An isoleucine on a helix, just ahead of a run of glycines, was the landmark of this site on the target, the putative catalytic core domain of a MazG NTP pyrophosphohydrolase from unclassified Candidatus Dadabacteria. The binder was an antibody Fv. All structures and changes in binding described here were computed, not measured.

Target sequence: MGGHYFEGEKALERLGDLTELICRIAEGGGIGHEDETLLEELLRDMGSALRERDVPRAKKLVTRMLSDVLGYDQVRARFVMQNHLNKNAGWD

Starting Fv: VH: EVQLVESGGGLVQPGGSLRLSCAASGFTLDDAFIHWVRQAPGKGLEWVAVVFDKLSYINYADSVKGRFTISADTSKNTAYLQMNSLRAEDTAVYYCSRLDIDGPSALDYWGQGTLVTVSS VL: DIQMTQSPSSLSASVGDRVTITCRASQDIGDGLAWYQQKPGKAPKLLIYSADTLQSGVPSRFSGSRSGTDFTLTISSLQPEDFATYYCQQGASPKRGWTFGQGTKVEIK

The two are predicted to dock like this:
């Protein structure tokens, strides 16, 4: 197994974990109908990206969840997403 | 039991600085947003700032942006509010409170408050 | 920013009265509204979250409801310990921030 395959599977797992944390935060708040609809669409697309093992698309979707659902600016959303992927210790 | 204890309030001159602490027990800052809410004498509640350290989330009310800095030290389970360039209108009781990411979507536990007075 | 318009600013009522306080959000906040009670010299106490969910330990005479962007706190039969100031707060998600209404002081008639 090449390191590229191994690295991609780890990235998908970590992006999934971050998606679950975003959902927990969003579920704790009553988000408005428009944001609720957007999150549902992003989660459907995320499910598809994970099934297809599409790492670039999964990264883009998580970044959109951070920016468009949780309100991070675009630069900060990308930083938080990438920082989460790079942590070896304890997202937990 | 869940507790939040504010400290660091006092009397300060306009233009001065003060650092408030919010010591948490009974839960970890990894699991909650920590908020600062203030109340000027005889006035209503005003939201000030929030931190959720696990996702590097920080936000401020417009009235304090650029002057106040919120932070968290998870090793001490303590949040801080650094207040610079203080003005008379910052005079208030400052509360810290929590929003548990798995609990009520609301500020369910509050500290006792610490008084900040900005006066010549 | 989301504005919360709370009314009335104050009211006088007698023990046993039904009291209604309203908040209107300037935008759709879903169910992301909480109600707090504050007595003089004390920190606020959470009463209701998610528009209509009663916090543990809060008496059942308190209730909340929502119609679109209009939210209501009702005290079905006012008790002596209910004379306080009540605040609504929107806090739907980190995106919209957190905003308090200006408060409603409930006084004994």
């Amino acid at each position: 197994m090449g390191g590229h395959y191994f690295e991609g599977e780890k990235a998908l797992e970590r992006l999934g974990d971050l998606t679950e944390l975003i959902c927990r935060i969003a579920e704790g708040g009553g988000i408005g109908h428009e944001d609720e609809t957007l999150l549902e669409e992003l989660l459907r697309d995320m499910g598809s990206a994970l099934r297809e093992r599409d790492v670039p698309r999964a990264k883009k979707l998580v970044t959109r969840m951070l920016s468009d659902v949780l309100g991070y600016d675009q630069v900060r959303a990308r930083f938080v997403m990438q920082n989460h992927l790079n942590k070896n210790a304890g997202w937990d | 039991e869940v507790q939040l204890v504010e400290s660091g309030g006092g009397l300060v001159q306009p233009g001065g600085s003060l650092r408030l602490s919010c010591a948490a027990s009974g839960f970890t800052l990894d699991d909650a947003f920590i908020h600062w809410v203030r109340q000027a004498p005889g006035k209503g509640l005003e939201w000030v700032a929030v931190v959720f350290d696990k996702l590097s989330y920080i936000n401020y009310a417009d009235s304090v942006k650029g002057r106040f800095t919120i932070s968290a030290d998870t090793s001490k389970n303590t949040a801080y509010l650094q207040m610079n360039s203080l003005r008379a209108e910052d005079t208030a009781v400052y509360y810290c409170s929590r929003l548990d990411i798995d609990g009520p979507s609301a500020l369910d536990y509050w500290g006792q408050g610490t008084l900040v007075t900005v006066s010549s | 920013d989301i504005q919360m318009t709370q009314s009335p600013s104050s009211l006088s009522a007698s023990v046993g009265d039904r009291v209604t306080i309203t908040c209107r959000a300037s935008q759709d906040i879903g169910d992301g509204l909480a109600w707090y009670q504050q007595k003089p010299g004390k920190a606020p106490k959470l009463l209701i979250y998610s528009a209509d969910t009663l916090q543990s330990g809060v008496p059942s005479r308190f209730s909340g409801s929502r119609s679109g962007t209009d939210f209501t706190l009702t005290i079905s039969s006012l008790q002596p310990e209910d004379f306080a100031t009540y605040y609504c707060q929107q806090g739907a998600s980190p995106k919209r921030g957190w905003t308090f209404g200006q408060g409603t002081k409930v006084e004994i008639k």

Heavy- and light-chain residues carry the prefixes H: and L:, target residues have none, and numbering is sequential along each chain. Each design was compared with the parent, the best design up to that point.

At the start, H:F33, H:F52, H:I101 and L:P94 surrounded that isoleucine, I25. CDR-H2 reached toward Y72, while CDR-L3 lay against D35 and the stretch from D68 to G71.

The first design combined H:L55M with L:K95M, and predicted affinity fell sharply. No reliable pose emerged. In CDR-H2, H:L55 had touched L21 and made a backbone hydrogen bond to Y72. In CDR-L3, L:K95 had formed a salt bridge with D35 and hydrogen-bonded to the D68 backbone. Methionine cannot replace those side-chain bonds, which may explain the loss.

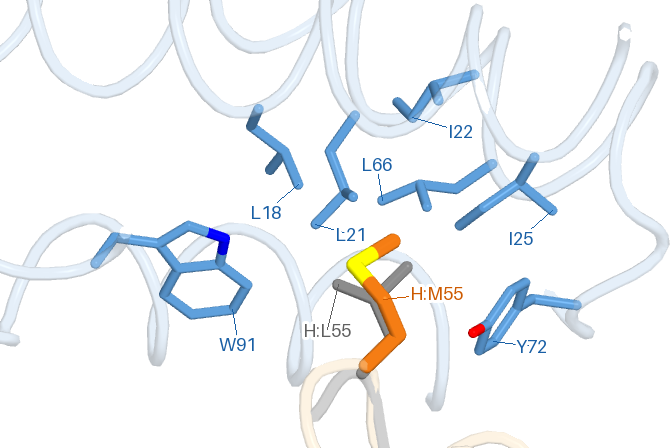
H:L55M near L21, I25 and Y72, with the old side chain gray, the new one orange and target residues blue. Here and below, any dashes link polar atoms that lie close in one sampled model; the description keeps to bonds found in a majority of the models.

H:K54F with H:I101Q was predicted to weaken binding. H:F54 reached L21, where the lysine had made no lasting contact, but in CDR-H3 the glutamine also settled on L21 and gave up the isoleucine's contact with I25. Uncovering I25 may have cost more than the phenylalanine added.

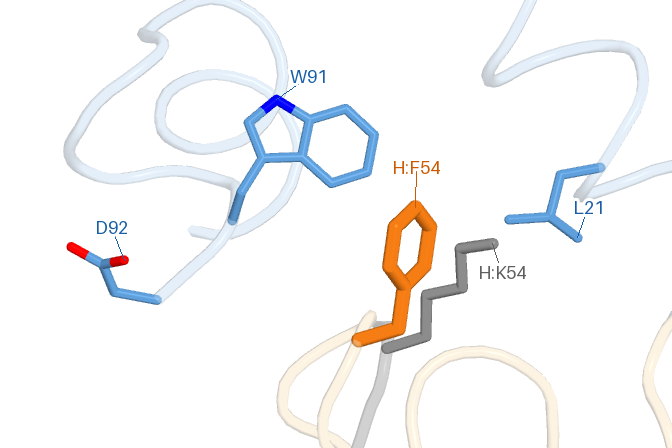
H:K54F with L21, W91 and D92.

When H:L55M was paired with H:S105L, the modelled interaction got weaker. The methionine kept the leucine's contacts and added packing on I25 and Y72, so it was compatible with a bound pose. H:L105 in CDR-H3 still lay against G28 but could not make the serine's hydrogen bond to that backbone, a possible source of the penalty.

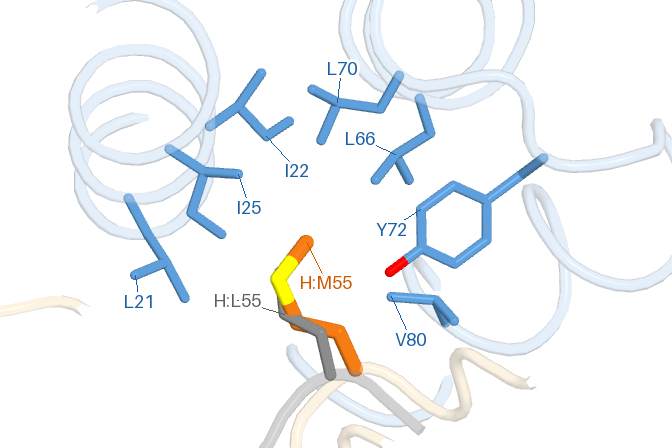
H:L55M among L21, I25, L66 and Y72.

H:Y57F together with L:P94I was predicted to strengthen binding. The pose shifted. Without its hydroxyl, H:F57 stayed on Y72, gained a backbone hydrogen bond to it and reached the nonpolar L70. L:I94 left the proline's place on I25 and L70 to lie against G29 and bond backbone to backbone with G30. Glycines leave the main chain exposed, which probably suited this close approach. H:F33 also gained G29 and H:F52 gained L21, although L:D28 lost its bond to the H33 backbone. Neither substitution could be credited alone, and both were carried forward in the new parent.

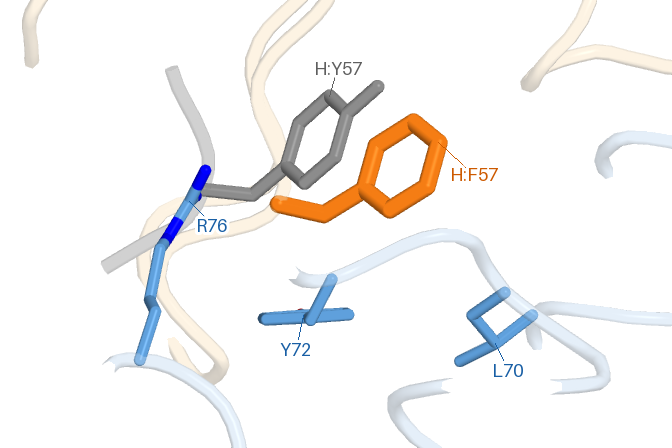
H:Y57F with L70, Y72 and R76.

Next came H:S56G and H:D102V, for which predicted affinity dropped steeply. The complex could not be placed with confidence. Valine removed the CDR-H3 charge that had paired with R24. H:S56 had bonded to R76 through its backbone, which glycine retains, though the added flexibility might have loosened CDR-H2.

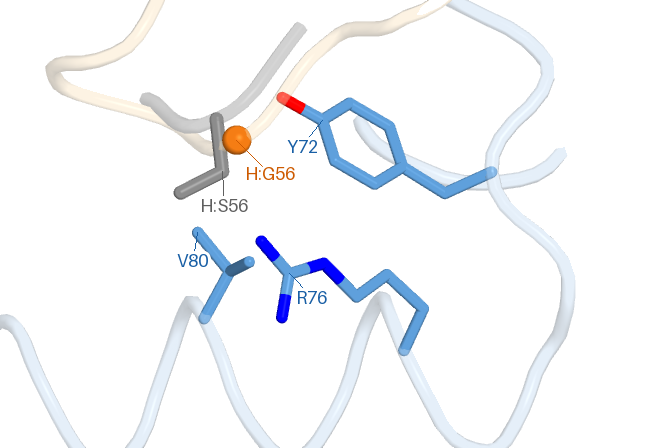
H:S56G with Y72, R76 and V80.

The combination of H:F57L and L:I94F scored below the parent in the prediction. H:L57 still touched Y72 but lost the backbone bond and the contact with L70. L:F94 held the bond to G30 without the isoleucine's packing on G29, and H:F33 left G29 too. A new salt bridge from L:R96 to E34 apparently did not make up for the looser fit.

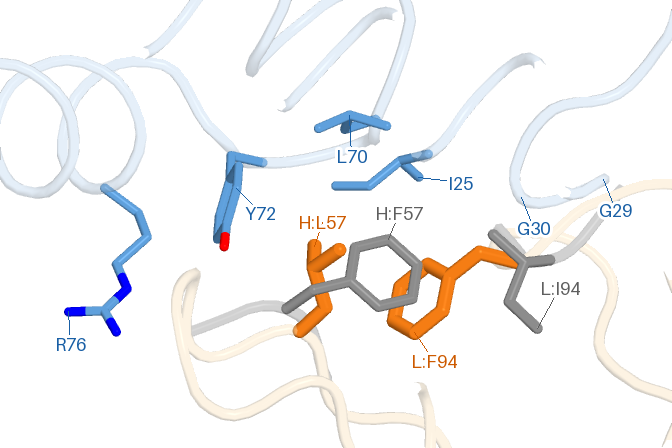
H:F57L and L:I94F with G29, G30, L70 and Y72.

H:D102E plus L:K95L was predicted to be strongly deleterious. Again there was no dependable pose. Glutamate preserved the charge that had faced R24, with a longer reach, whereas leucine could neither pair with D35 nor donate a side-chain bond to D68. The lysine was therefore the likelier loss, though the two effects were not separated.

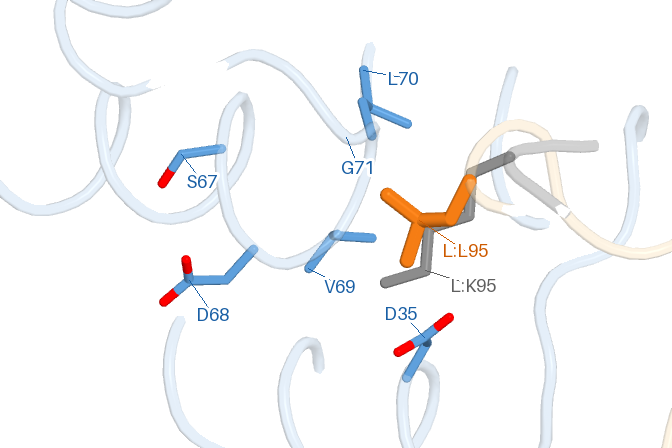
L:K95L with D35, D68 and L70.

With H:S105N and L:A92Y, predicted affinity rose. In CDR-L3, the alanine had offered only a backbone bond to I31. The tyrosine bonded to the G32 backbone instead, packed against G32 and H33, and hydrogen-bonded to E34 and the H33 backbone. A flat ring with a polar tip seems well suited to such an exposed stretch. L:R96 also paired with E34. H:N105 gave up the serine's bond to G28 and only grazed the glycines, so that bond was dispensable here. The contacts pointed to the tyrosine without proving its role, and this design became the parent with both substitutions.

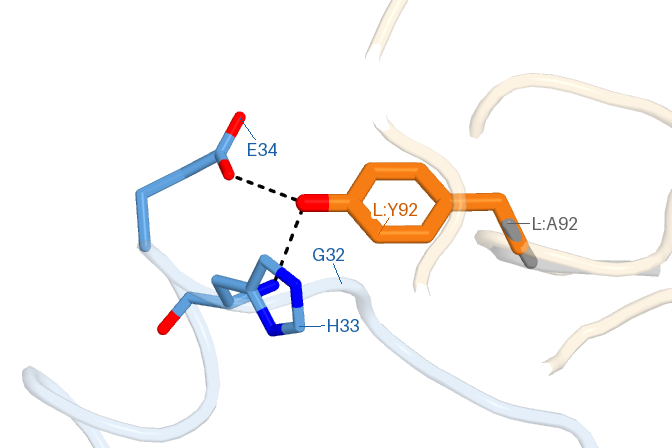
L:A92Y with G32, H33 and E34.

H:K54D and H:F57L, both in CDR-H2, made the modelled interaction much weaker. The aspartate traded the lysine's packing on L21, present in this parent, for a salt bridge with K87. This time H:L57 kept the phenylalanine's contacts with L70 and Y72. L:Y92 lost its bond to G32 and L:K95 its bond to V69, but these changes only partly explained so large a drop.

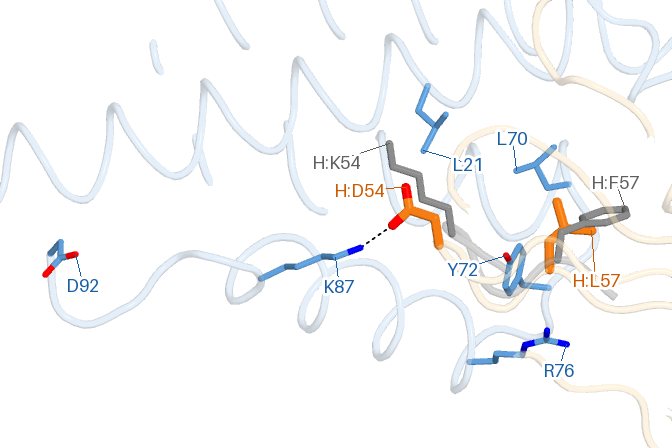
H:F57L and H:K54D with L21, L70, Y72 and K87.

A design carrying H:F33W and L:W98L scored far below the parent in the prediction. In CDR-H1, the larger ring kept I25 and G29 and added G28, while L:L98 in CDR-L3 lost only the tryptophan's faint touch on G29. The contacts did not account for the result. Crowding by H:W33 or lost support within the Fv were both possible.

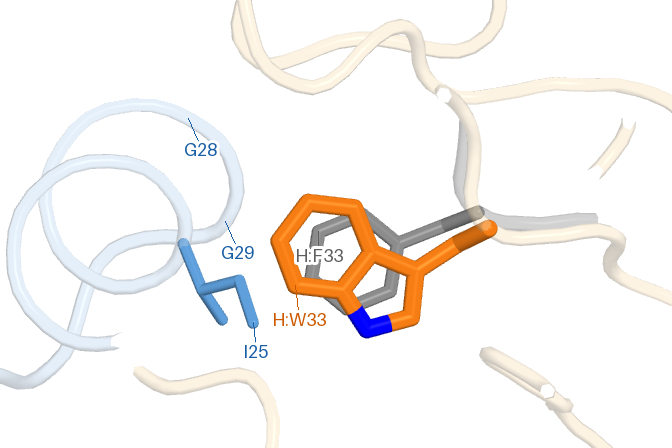
H:F33W with I25, G28 and G29.

The light-chain pair L:G30Y and L:S93T was predicted to be deleterious. In CDR-L1, the tyrosine packed on H33, which the glycine had only brushed, and L:T93 stayed on I31 as the serine had. H:D31 gained a salt bridge with R24, while L:K95 lost its bond to the V69 backbone. The contacts offered no clear cause.

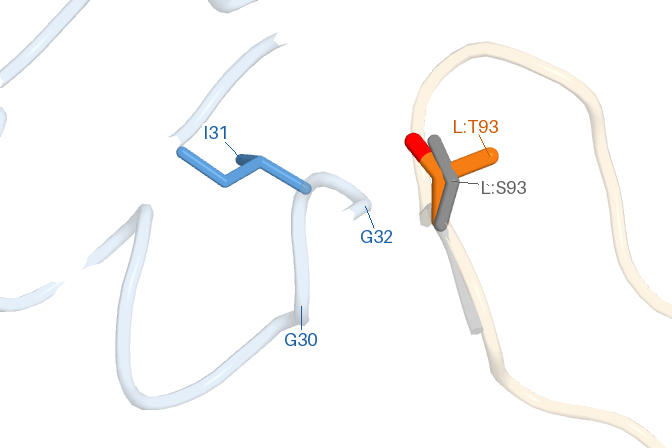
L:S93T with the target's G30, I31 and G32.

For H:F33L with L:I94G, predicted affinity fell a long way. Both side chains were smaller, and the pose moved. H:L33 scarcely reached I25 and left G29, while L:G94 lost both the G29 packing and the G30 backbone bond. L:Y92 also lost its hydrogen bonds to G32, H33 and E34. This suggested that bulk over G29 had helped hold CDR-L3 in register.

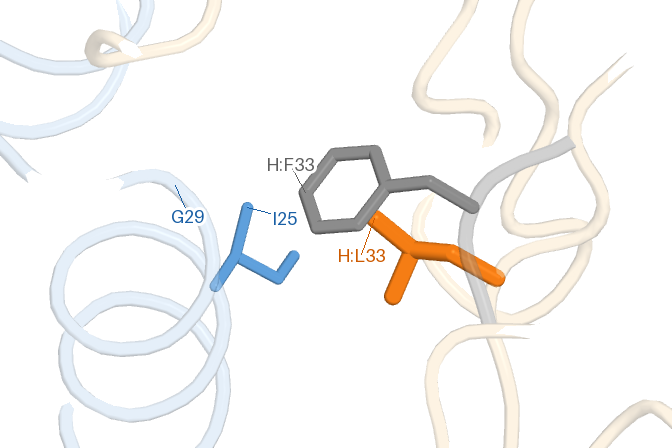
H:F33L with I25 and G29.

H:D102Y and L:Y92N were predicted to weaken binding greatly. H:Y102 rested against R24, but a neutral ring could not reproduce the salt bridge. The shorter L:N92 contacted G29 and G30 in place of the tyrosine's network across G32, H33 and E34. H:F33 also left G29, and H:F57 left L70. Either substitution could have driven the decline.

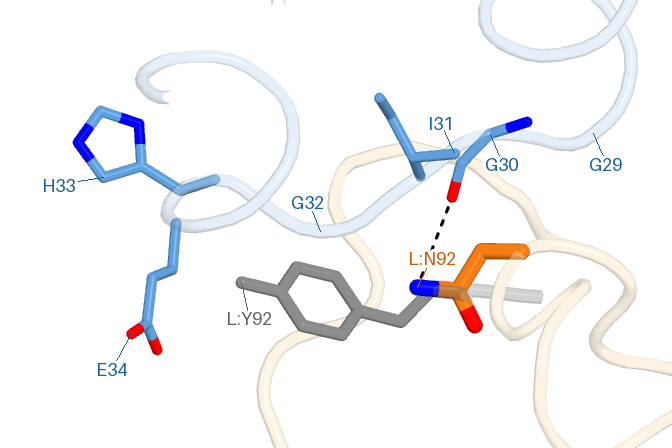
L:Y92N with the target stretch from G29 to E34.

H:L55E was then tried with L:Y92M, and the modelled interaction became far weaker. No trustworthy pose was found. In the parent, H:L55 sat against I25 and L66, a nonpolar setting where a carboxylate would probably be costly to bury. Methionine also lacked the ring and hydroxyl that L:Y92 had presented to G32, H33 and E34.

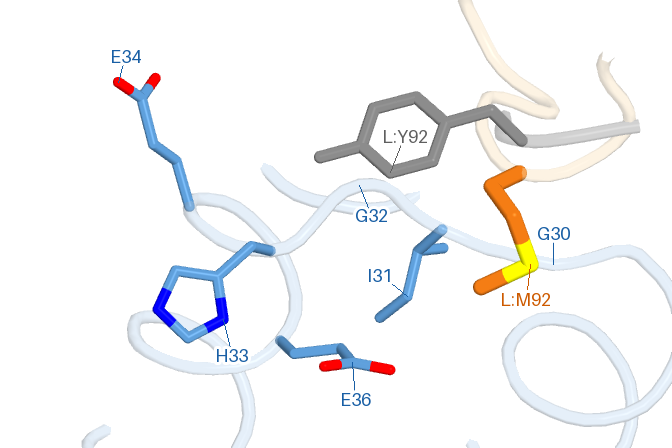
L:Y92M with G32, H33 and E34.

Combining H:L55E with L:I94V was predicted to be highly deleterious. This design also lacked a reliable pose. Valine was only slightly smaller than the isoleucine lying on G29, so the glutamate, shared with the previous design, looked the more probable cause, though it was never tested alone.

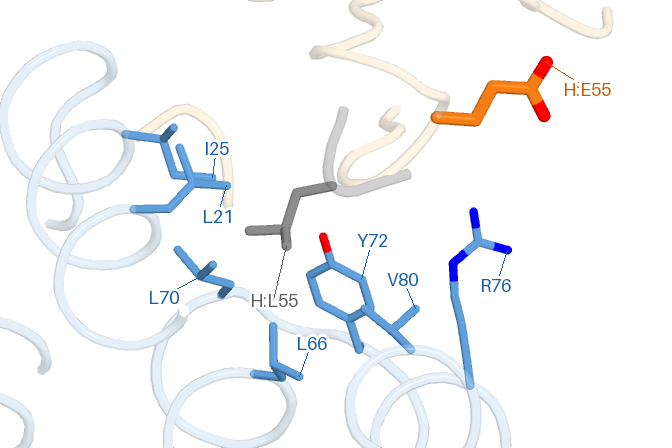
H:L55E laid onto the parent's pose, among L21, I25, L66 and Y72.

The best design overall carried H:Y57F, H:S105N, L:P94I and L:A92Y. Its predicted binding was far stronger than that of the starting Fv, and its interface was modelled with confidence.

Final Fv: VH: EVQLVESGGGLVQPGGSLRLSCAASGFTLDDAFIHWVRQAPGKGLEWVAVVFDKLSFINYADSVKGRFTISADTSKNTAYLQMNSLRAEDTAVYYCSRLDIDGPNALDYWGQGTLVTVSS VL: DIQMTQSPSSLSASVGDRVTITCRASQDIGDGLAWYQQKPGKAPKLLIYSADTLQSGVPSRFSGSRSGTDFTLTISSLQPEDFATYYCQQGYSIKRGWTFGQGTKVEIK

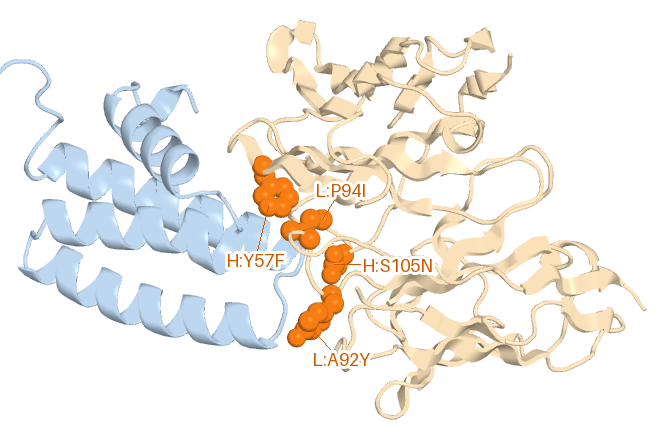
The final complex, with the target pale blue, the binder pale orange and side chains that differ from the start as orange spheres.

Substitutions always came in pairs, so preferences at single positions remained inferences. Over the nonpolar patch of L21, I25, L66, L70 and Y72, the predictions favored hydrophobic side chains: phenylalanines at H:33, H:52 and H:57, leucine at H:55 and isoleucine at H:101. Along the glycine-rich stretch, they favored isoleucine at L:94 and tyrosine at L:92, combining close packing with hydrogen bonds to exposed backbone. Complementary charges framed the site, with H:D102 facing R24, L:K95 facing D35 and L:R96 facing E34.

The predictions argued against acidic residues at H:54 or H:55, removing the charge at H:102 or L:95, resizing H:F33 or L:I94, and replacing the rings of H:F57 or L:Y92. Added bulk or a new salt bridge did not by itself signal better predicted binding.